Researcher: The target is an MmcQ/YjbR family DNA-binding protein from Bacteroidota: MITTETFRKLALSFPGTMEAPHFDRAAFKVINKRIFATMHEASSMVNIKLSPADQPVYCSFDDAAVYPVPNKWGQQGWTTFELKKIPEALALDALNTAYNDVFKKK

The starting binder is a nanobody, numbered sequentially rather than by an antibody scheme: QVQLQESGGGLVQPGSSLRLSCAASGFTFDKYAMHWVRQAPGKGPEWVSIILPKGGVANYATSVKGRFSISRDNPSKTLYLQMNSLRPEDSAVYYCARRSRTLVSYSRLEMLDYRGQGTQVTVSS

Co-folded model of the target and the binder:
């Protein structure tokens, strides 16, 4: 189990990241780059942008706690993590992967 | 020519420990999540554990949580399962299995593209 406060701290621990409001969520992005994660604080659910190749790996951890976002967003690799059902180490691993993907070309 | 070879099984008494090993070859081991799956006589396969490619993140079936520990050594391309406090219901053939990177499924068992020959673990008094 991981709290929204802990997730926020992890997301912001990577160099050059910032938090911004995004509708009813917090968004985490690299300055001058794209958003790589969002958090719906009221439900303790986060979305993390993974590659389509990496998404199934994380879902295999626990498909009740980690699953694709519906529709085109999920097909592009956006993946929901239920913070109440996952360990901190998984969240950090996924965030690190998503953060590094921001710097890949195209 | 993907190869997975399990070892370390045996006949032990309840409460004993065993450490299973799985030697991997023919693929880039550190790119794949790896699993342990077991199958008891007359039963379907049962998922036991997963470890992510970097080795720092793992999960377990409820029936083994707290007793079993999965680990990997990526330089030696070896997967491990430390089994403590063994019970008769843990008796099964244990398989290491590779998570497919190309198949898309939510099922842990359906997403496994290769497994080894298995190693027998028998826990009896």
């Amino acid at each position: 189990m991981i709290t929204t406060e802990t997730f926020r701290k992890l997301a912001l621990s990577f160099p050059g990241t910032m938090e911004a409001p995004h509708f009813d969520r917090a968004a985490f992005k690299v300055i001058n780059k794209r958003i790589f994660a969002t958090m719906h604080e009221a439900s303790s659910m986060v979305n993390i942008k993974l590659s389509p190749a990496d998404q199934p790996v994380y879902c295999s951890f626990d498909d009740a706690a980690v699953y694709p976002v519906p529709n085109k967003w999920g097909q592009q690799g956006w993946t929901t993590f239920e913070l109440k059902k996952i360990p901190e180490a998984l969240a950090l691993d996924a965030l690190n992967t998503a953060y590094n993907d921001v710097f890949k070309k195209k | 020519q993907v190869q997975l070879q399990e070892s370390g099984g045996g006949l032990v008494q309840p409460g004993s420990s065993l450490r299973l090993s799985c030697a991997a070859s023919g693929f880039t081991f550190d790119k794949y999540a790896m699993h342990w799956v077991r199958q008891a006589p007359g039963k379907g396969p049962e998922w036991v554990s997963i470890i992510l490619p970097k080795g720092g993140v793992a999960n377990y079936a409820t029936s083994v949580k707290g007793r079993f520990s999965i680990s990997r050594d990526n330089p030696s391309k070896t997967l491990y399962l430390q089994m403590n406090s063994l019970r008769p219901e843990d008796s099964a053939v244990y398989y290491c299995a590779r998570r497919s990177r190309t198949l898309v499924s939510y099922s842990r068992l359906e997403m496994l593209d290769y497994r080894g020959q298995g190693t027998q673990v028998t826990v009896s008094s």

How does it sit?

Modeller: Its CDR2 residues I50, V57 and N59 gather around target F61, while CDR3 reaches target P56, S60 and P68. All structures and binding effects here are computed, with none tested experimentally.

Researcher: Binder K54 grazes target D93 and N96, and binder Y106 rests on target P68. Does K54V/Y106H change the hold?

Modeller: Yes, it is predicted to loosen. No reliable pose emerges, so contacts cannot explain why.

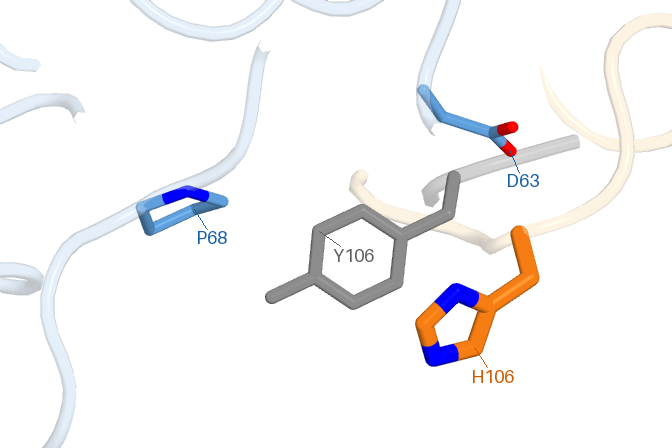
Y106H near target D63 and P68, with the old side chain gray, the new orange and target residues blue. These views use one predicted model apiece and draw its polar contacts as dashes; a bond that most other predictions lack is treated as absent in the text.

Researcher: Binder R99 touches target P56 and hydrogen-bonds to its backbone. Would you expect R99Q to bind less well?

Modeller: No, far better binding is expected, making this the baseline. Glutamine keeps that bond and adds one to target S60, so a shorter, neutral side chain probably fits this helix better.

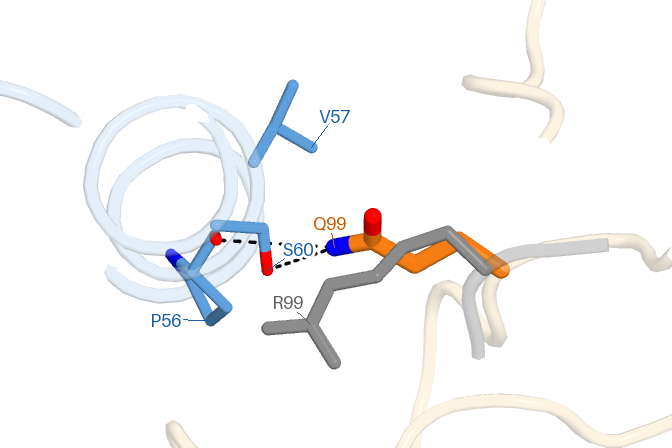
R99Q beside target P56, V57 and S60.

Researcher: Binder I50 lies against target S60 and F61. Assume I50N is introduced. Does predicted binding drop?

Modeller: Yes, sharply. The binder's placement becomes uncertain; presumably a polar amide replaces the hydrophobic contact poorly.

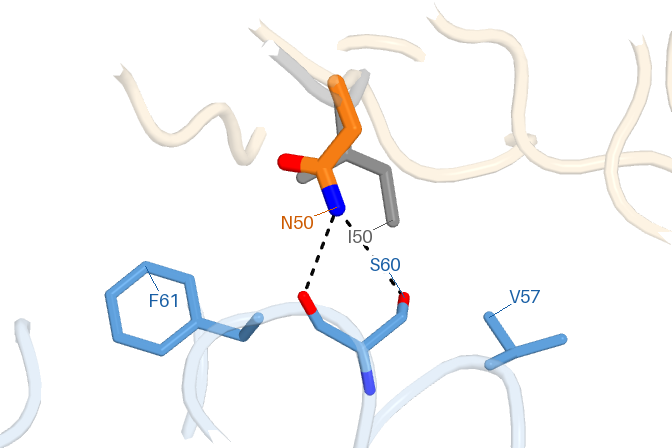
I50N with target V57, S60 and F61.

Researcher: Binder R108 hydrogen-bonds to the backbone of target S60 and F61. Does R108H hold differently?

Modeller: Yes, the modelled hold weakens. Histidine retains only the bond to target S60, perhaps lacking the reach for both.

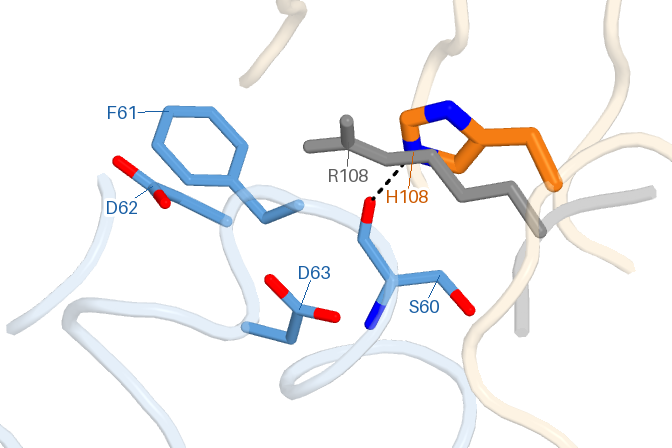
R108H near target S60, F61, D62 and D63.

Researcher: Binder Y106 now hydrogen-bonds to target Q55 and covers target P56, C59 and P68. Should Y106D bind less well?

Modeller: Yes, weaker binding is anticipated. Aspartate merely brushes target D63, and binder L52 loses target V57. A short acid seems ill-suited to this largely nonpolar patch.

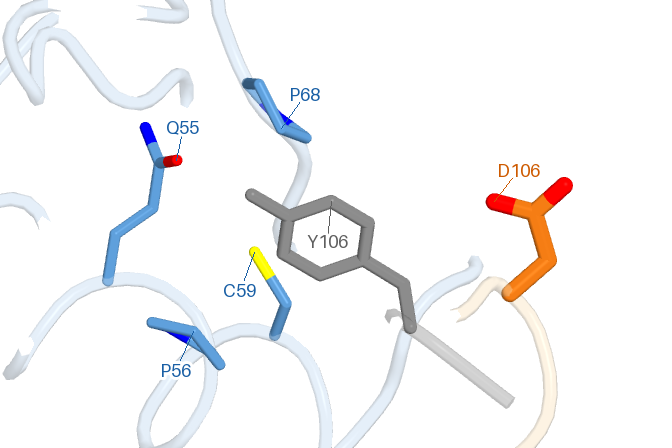
Y106D with target Q55, P56, C59 and P68.

Researcher: Binder K54 skims target N96, and binder M111 contacts target P56. With K54R/M111Q, is binding predicted to fall?

Modeller: No, it is predicted to rise, and both substitutions enter the baseline. Arginine forms a salt bridge with target D93 and a hydrogen bond to target T97, while glutamine makes only faint contact. Binder L52 and L103 gain target F61 and P56, respectively. Arginine's bonds plausibly help, though neither substitution is isolated.

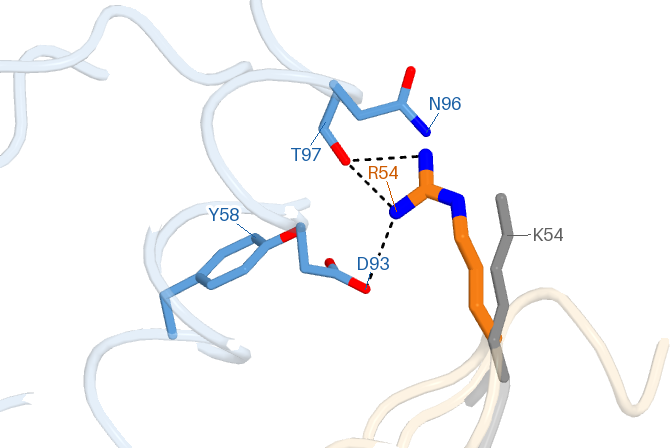
K54R beside target Y58, D93, N96 and T97.

Researcher: Binder I50 and R108 both engage target S60 and F61. Does swapping in I50L/R108L alter the grip?

Modeller: Yes, the predicted grip is much weaker. Binder L50 scarcely reaches target S60, binder L108 touches it without hydrogen bonds, and binder L52 loses target F61. Both altered shape and missing donors may matter.

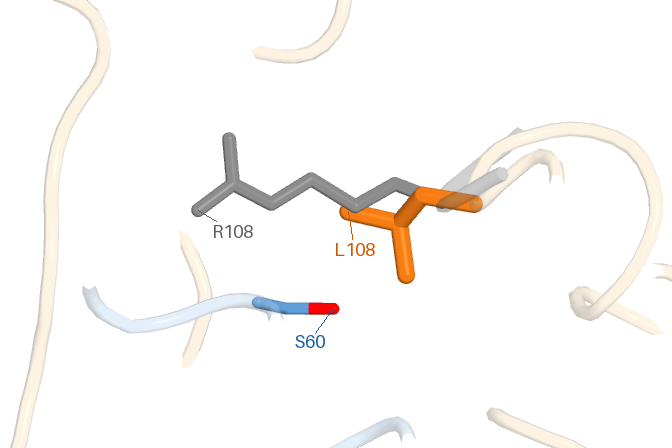
R108L near target S60, with the old binder laid onto the new pose.

Researcher: Binder R54 bonds to target D93 and T97, and binder N59 to target F61's backbone. Would R54K/N59S bind worse?

Modeller: Yes, far weaker binding is expected. Lysine hardly meets target D93, and serine touches target F61 without the hydrogen bond. Both may be too short.

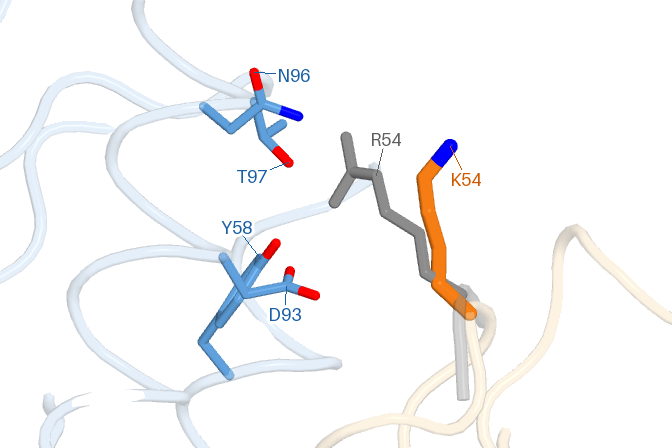
R54K with target Y58, D93, N96 and T97.

Researcher: Suppose R54S/Y106V replaces that same arginine and the tyrosine lying on target C59 and P68. Does predicted binding decline?

Modeller: Yes, it declines. Serine hydrogen-bonds to target D93, and valine only grazes target D63. Losing the salt bridge, the ring or both could be responsible.

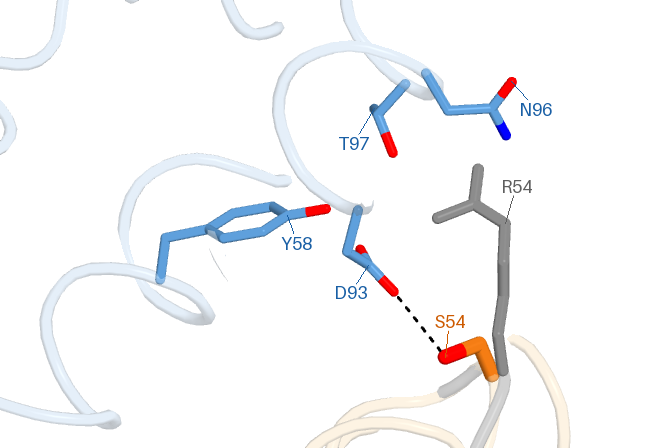
R54S near target Y58, D93, N96 and T97.

Researcher: Binder L52 contacts target V57, Y58 and F61, while binder N59 bonds to target F61. Does L52M/N59K hold differently?

Modeller: Yes, the computed hold slips. Methionine adds target L90, and lysine trades the backbone bond for a salt bridge with target D62. Binder I50, Q99 and L103 lose interactions, possibly outweighing the gains.

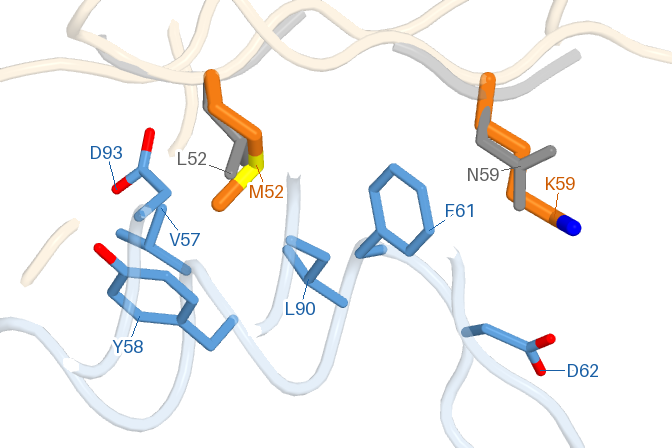
L52M/N59K among target V57, Y58, F61, D62 and L90.

Researcher: Would you anticipate weaker binding from I50E, replacing the isoleucine against target S60 and F61?

Modeller: Yes, a large loss is anticipated. Glutamate only skims both, and binder Q99 loses its hydrogen bonds. Burying a charge beside phenylalanine is probably costly.

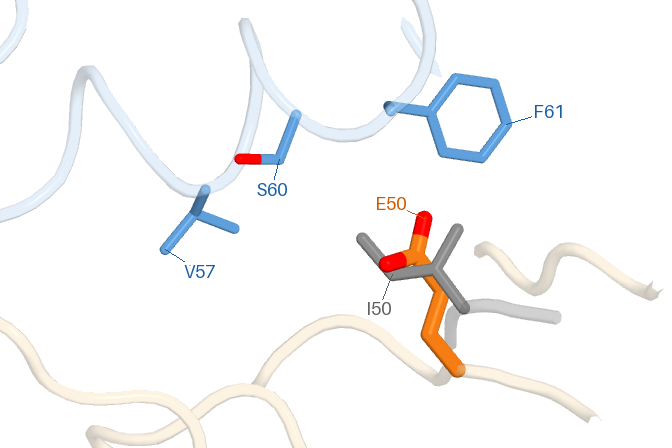
I50E beside target V57, S60 and F61.

Researcher: Binder G55 has no consistent contact, and binder Y106 meets target C59 and P68. Given G55W/Y106F, does predicted binding drop?

Modeller: No, it rises, and this design becomes the baseline. Tryptophan lies across target L92, D93 and N96, and phenylalanine across target Q55, P56, C59 and P68. Broader packing is the likely benefit.

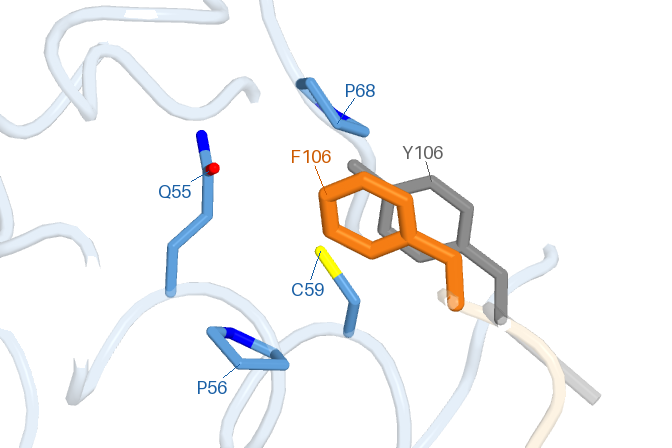
Y106F with target Q55, P56, C59 and P68.

Researcher: If W55Q replaces that tryptophan over target L92, D93 and N96, does the hold change?

Modeller: Yes, it is predicted to weaken. Glutamine finds no lasting contact, suggesting that the large ring contributes in its own right.

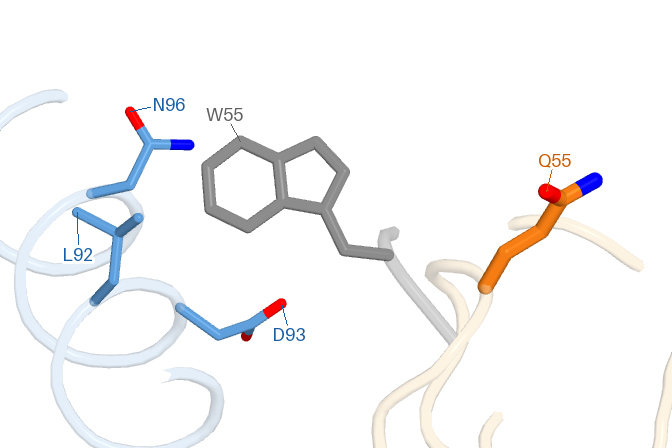
W55Q near target L92, D93 and N96.

Researcher: Binder V57 nestles against target F61, A89 and L90. Would V57W bind less well?

Modeller: Yes, much poorer binding is expected. Tryptophan reaches target P87 but leaves target L90, and binder R54 and W55 lose target N96. Its bulk may displace the loop.

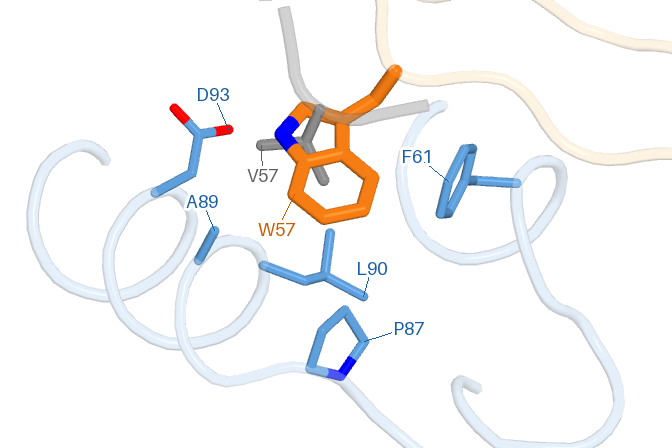
V57W among target F61, P87, A89 and L90.

Researcher: Binder L52 touches target Y58 and F61, and binder F106 spans the target patch containing P56 and P68. Assume L52V/F106I. Does predicted binding fall?

Modeller: Yes, steeply. Valine just brushes target F61 and L90, and isoleucine target D63. These smaller, beta-branched side chains apparently leave both sites underfilled.

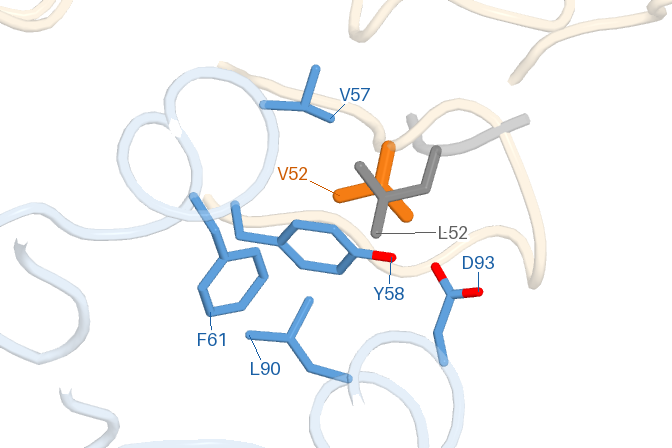
L52V with target V57, Y58, F61 and L90.

Researcher: Binder R101 forms a salt bridge with target D54. Does R101F/F106A, which also removes the ring over target P68, change the grip?

Modeller: Yes, the modelled grip loosens. The new phenylalanine meets target A53 and V57, while alanine has no stable partner. That packing probably cannot repay the lost interactions.

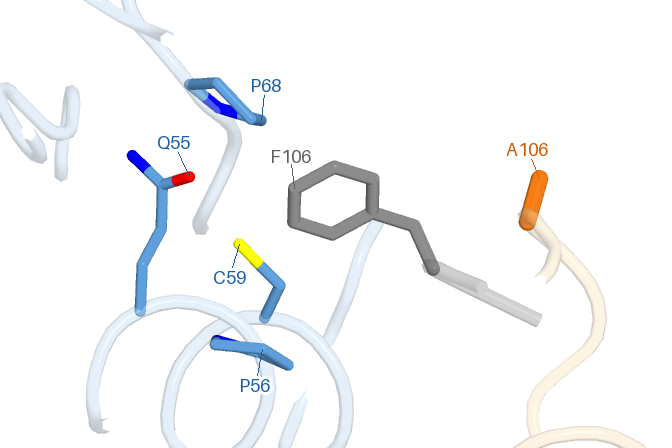
F106A beside target Q55, P56, C59 and P68.

Researcher: Would L52Y/F106Y bind worse, replacing the leucine on target Y58 and F61 and that same ring?

Modeller: Yes, far worse binding is anticipated. Both tyrosines add hydrogen bonds, but binder I50 loses target S60 and F61, and binder Q99 its backbone bond. Since earlier baselines tolerate Y106, crowding at binder position 52 seems likelier.

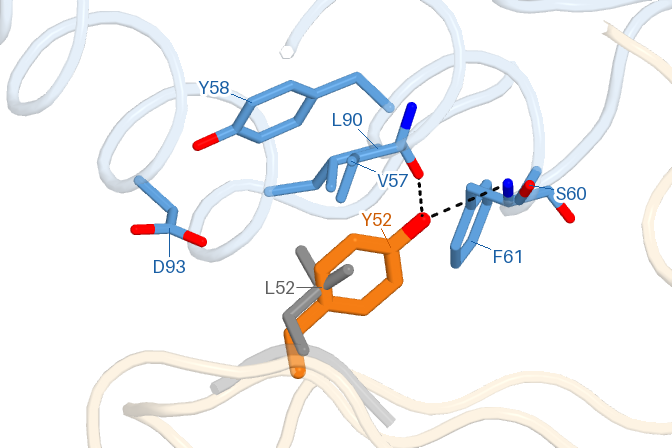
L52Y among target V57, Y58, S60, F61 and L90.

Researcher: Binder R54 now rests on target N96, and binder L103 on target P56. With R54P/L103V, does predicted binding drop?

Modeller: Yes, greatly. Proline makes no steady contact, valine hardly reaches target P56, and binder W55 loses target L92 and N96. Proline may distort CDR2, though its effect is not isolated.

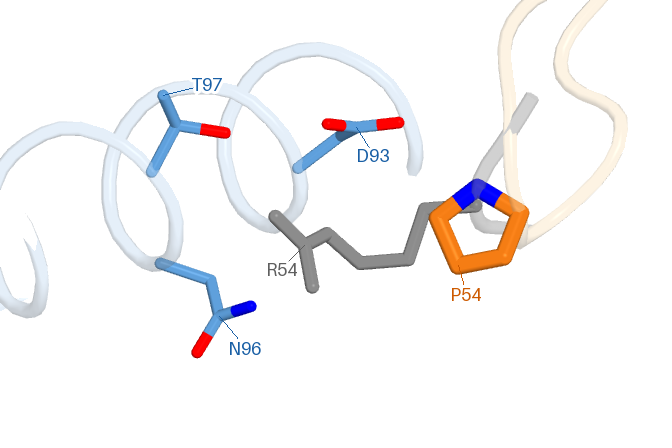
R54P near target D93, N96 and T97.

Researcher: Binder Q99 hydrogen-bonds to target P56 and S60, and binder R108 to target S60 and F61. Does Q99L/R108A hold differently?

Modeller: Yes, the predicted hold is far weaker. Leucine contacts target V57 and S60, and alanine only skims the latter. Neither side chain can hydrogen-bond, which likely explains the loss.

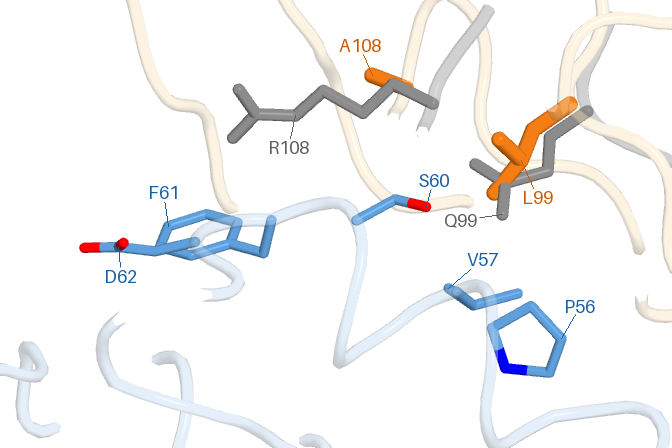
Q99L/R108A with target P56, V57, S60, F61 and D62.

Researcher: Which design comes out best overall?

Modeller: The one carrying K54R/G55W/R99Q/Y106F/M111Q, with a confidently modelled interface and far better predicted binding than the start: QVQLQESGGGLVQPGSSLRLSCAASGFTFDKYAMHWVRQAPGKGPEWVSIILPRWGVANYATSVKGRFSISRDNPSKTLYLQMNSLRPEDSAVYYCARQSRTLVSFSRLEQLDYRGQGTQVTVSS

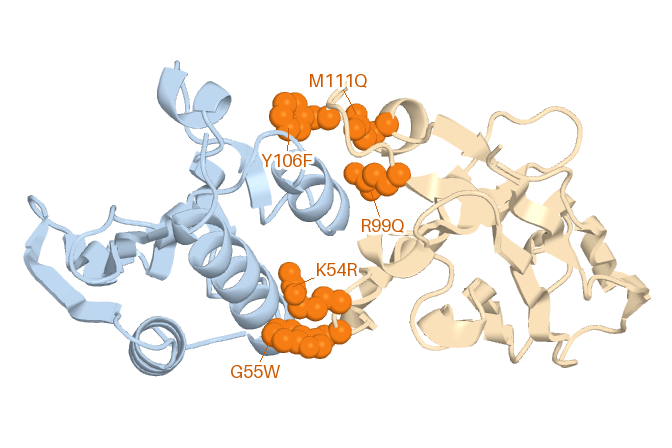
The final complex, with the target pale blue, the binder pale orange and side chains differing from the start as orange spheres.

Researcher: What does this target want from a binder?

Modeller: The predictions favor closely fitting aliphatic side chains around target F61, supplied by binder I50, L52 and V57. They also favor hydrogen-bond donors, binder N59, Q99 and R108, facing the target backbone at P56, S60 and F61.

On the flanks they favor aromatics: binder W55 over target L92, D93 and N96, and binder F106 over target P56, C59 and P68. Binder R54, R101 and L103 look worth keeping, although their support, like that for L52 and N59, comes only from paired substitutions.

In the binder, they argue against polar residues at 50, bulky rings at 52 or 57, and losing the rings at 55 or 106. Extra hydrogen bonds or salt bridges appear not to pay when the packing around target F61 suffers.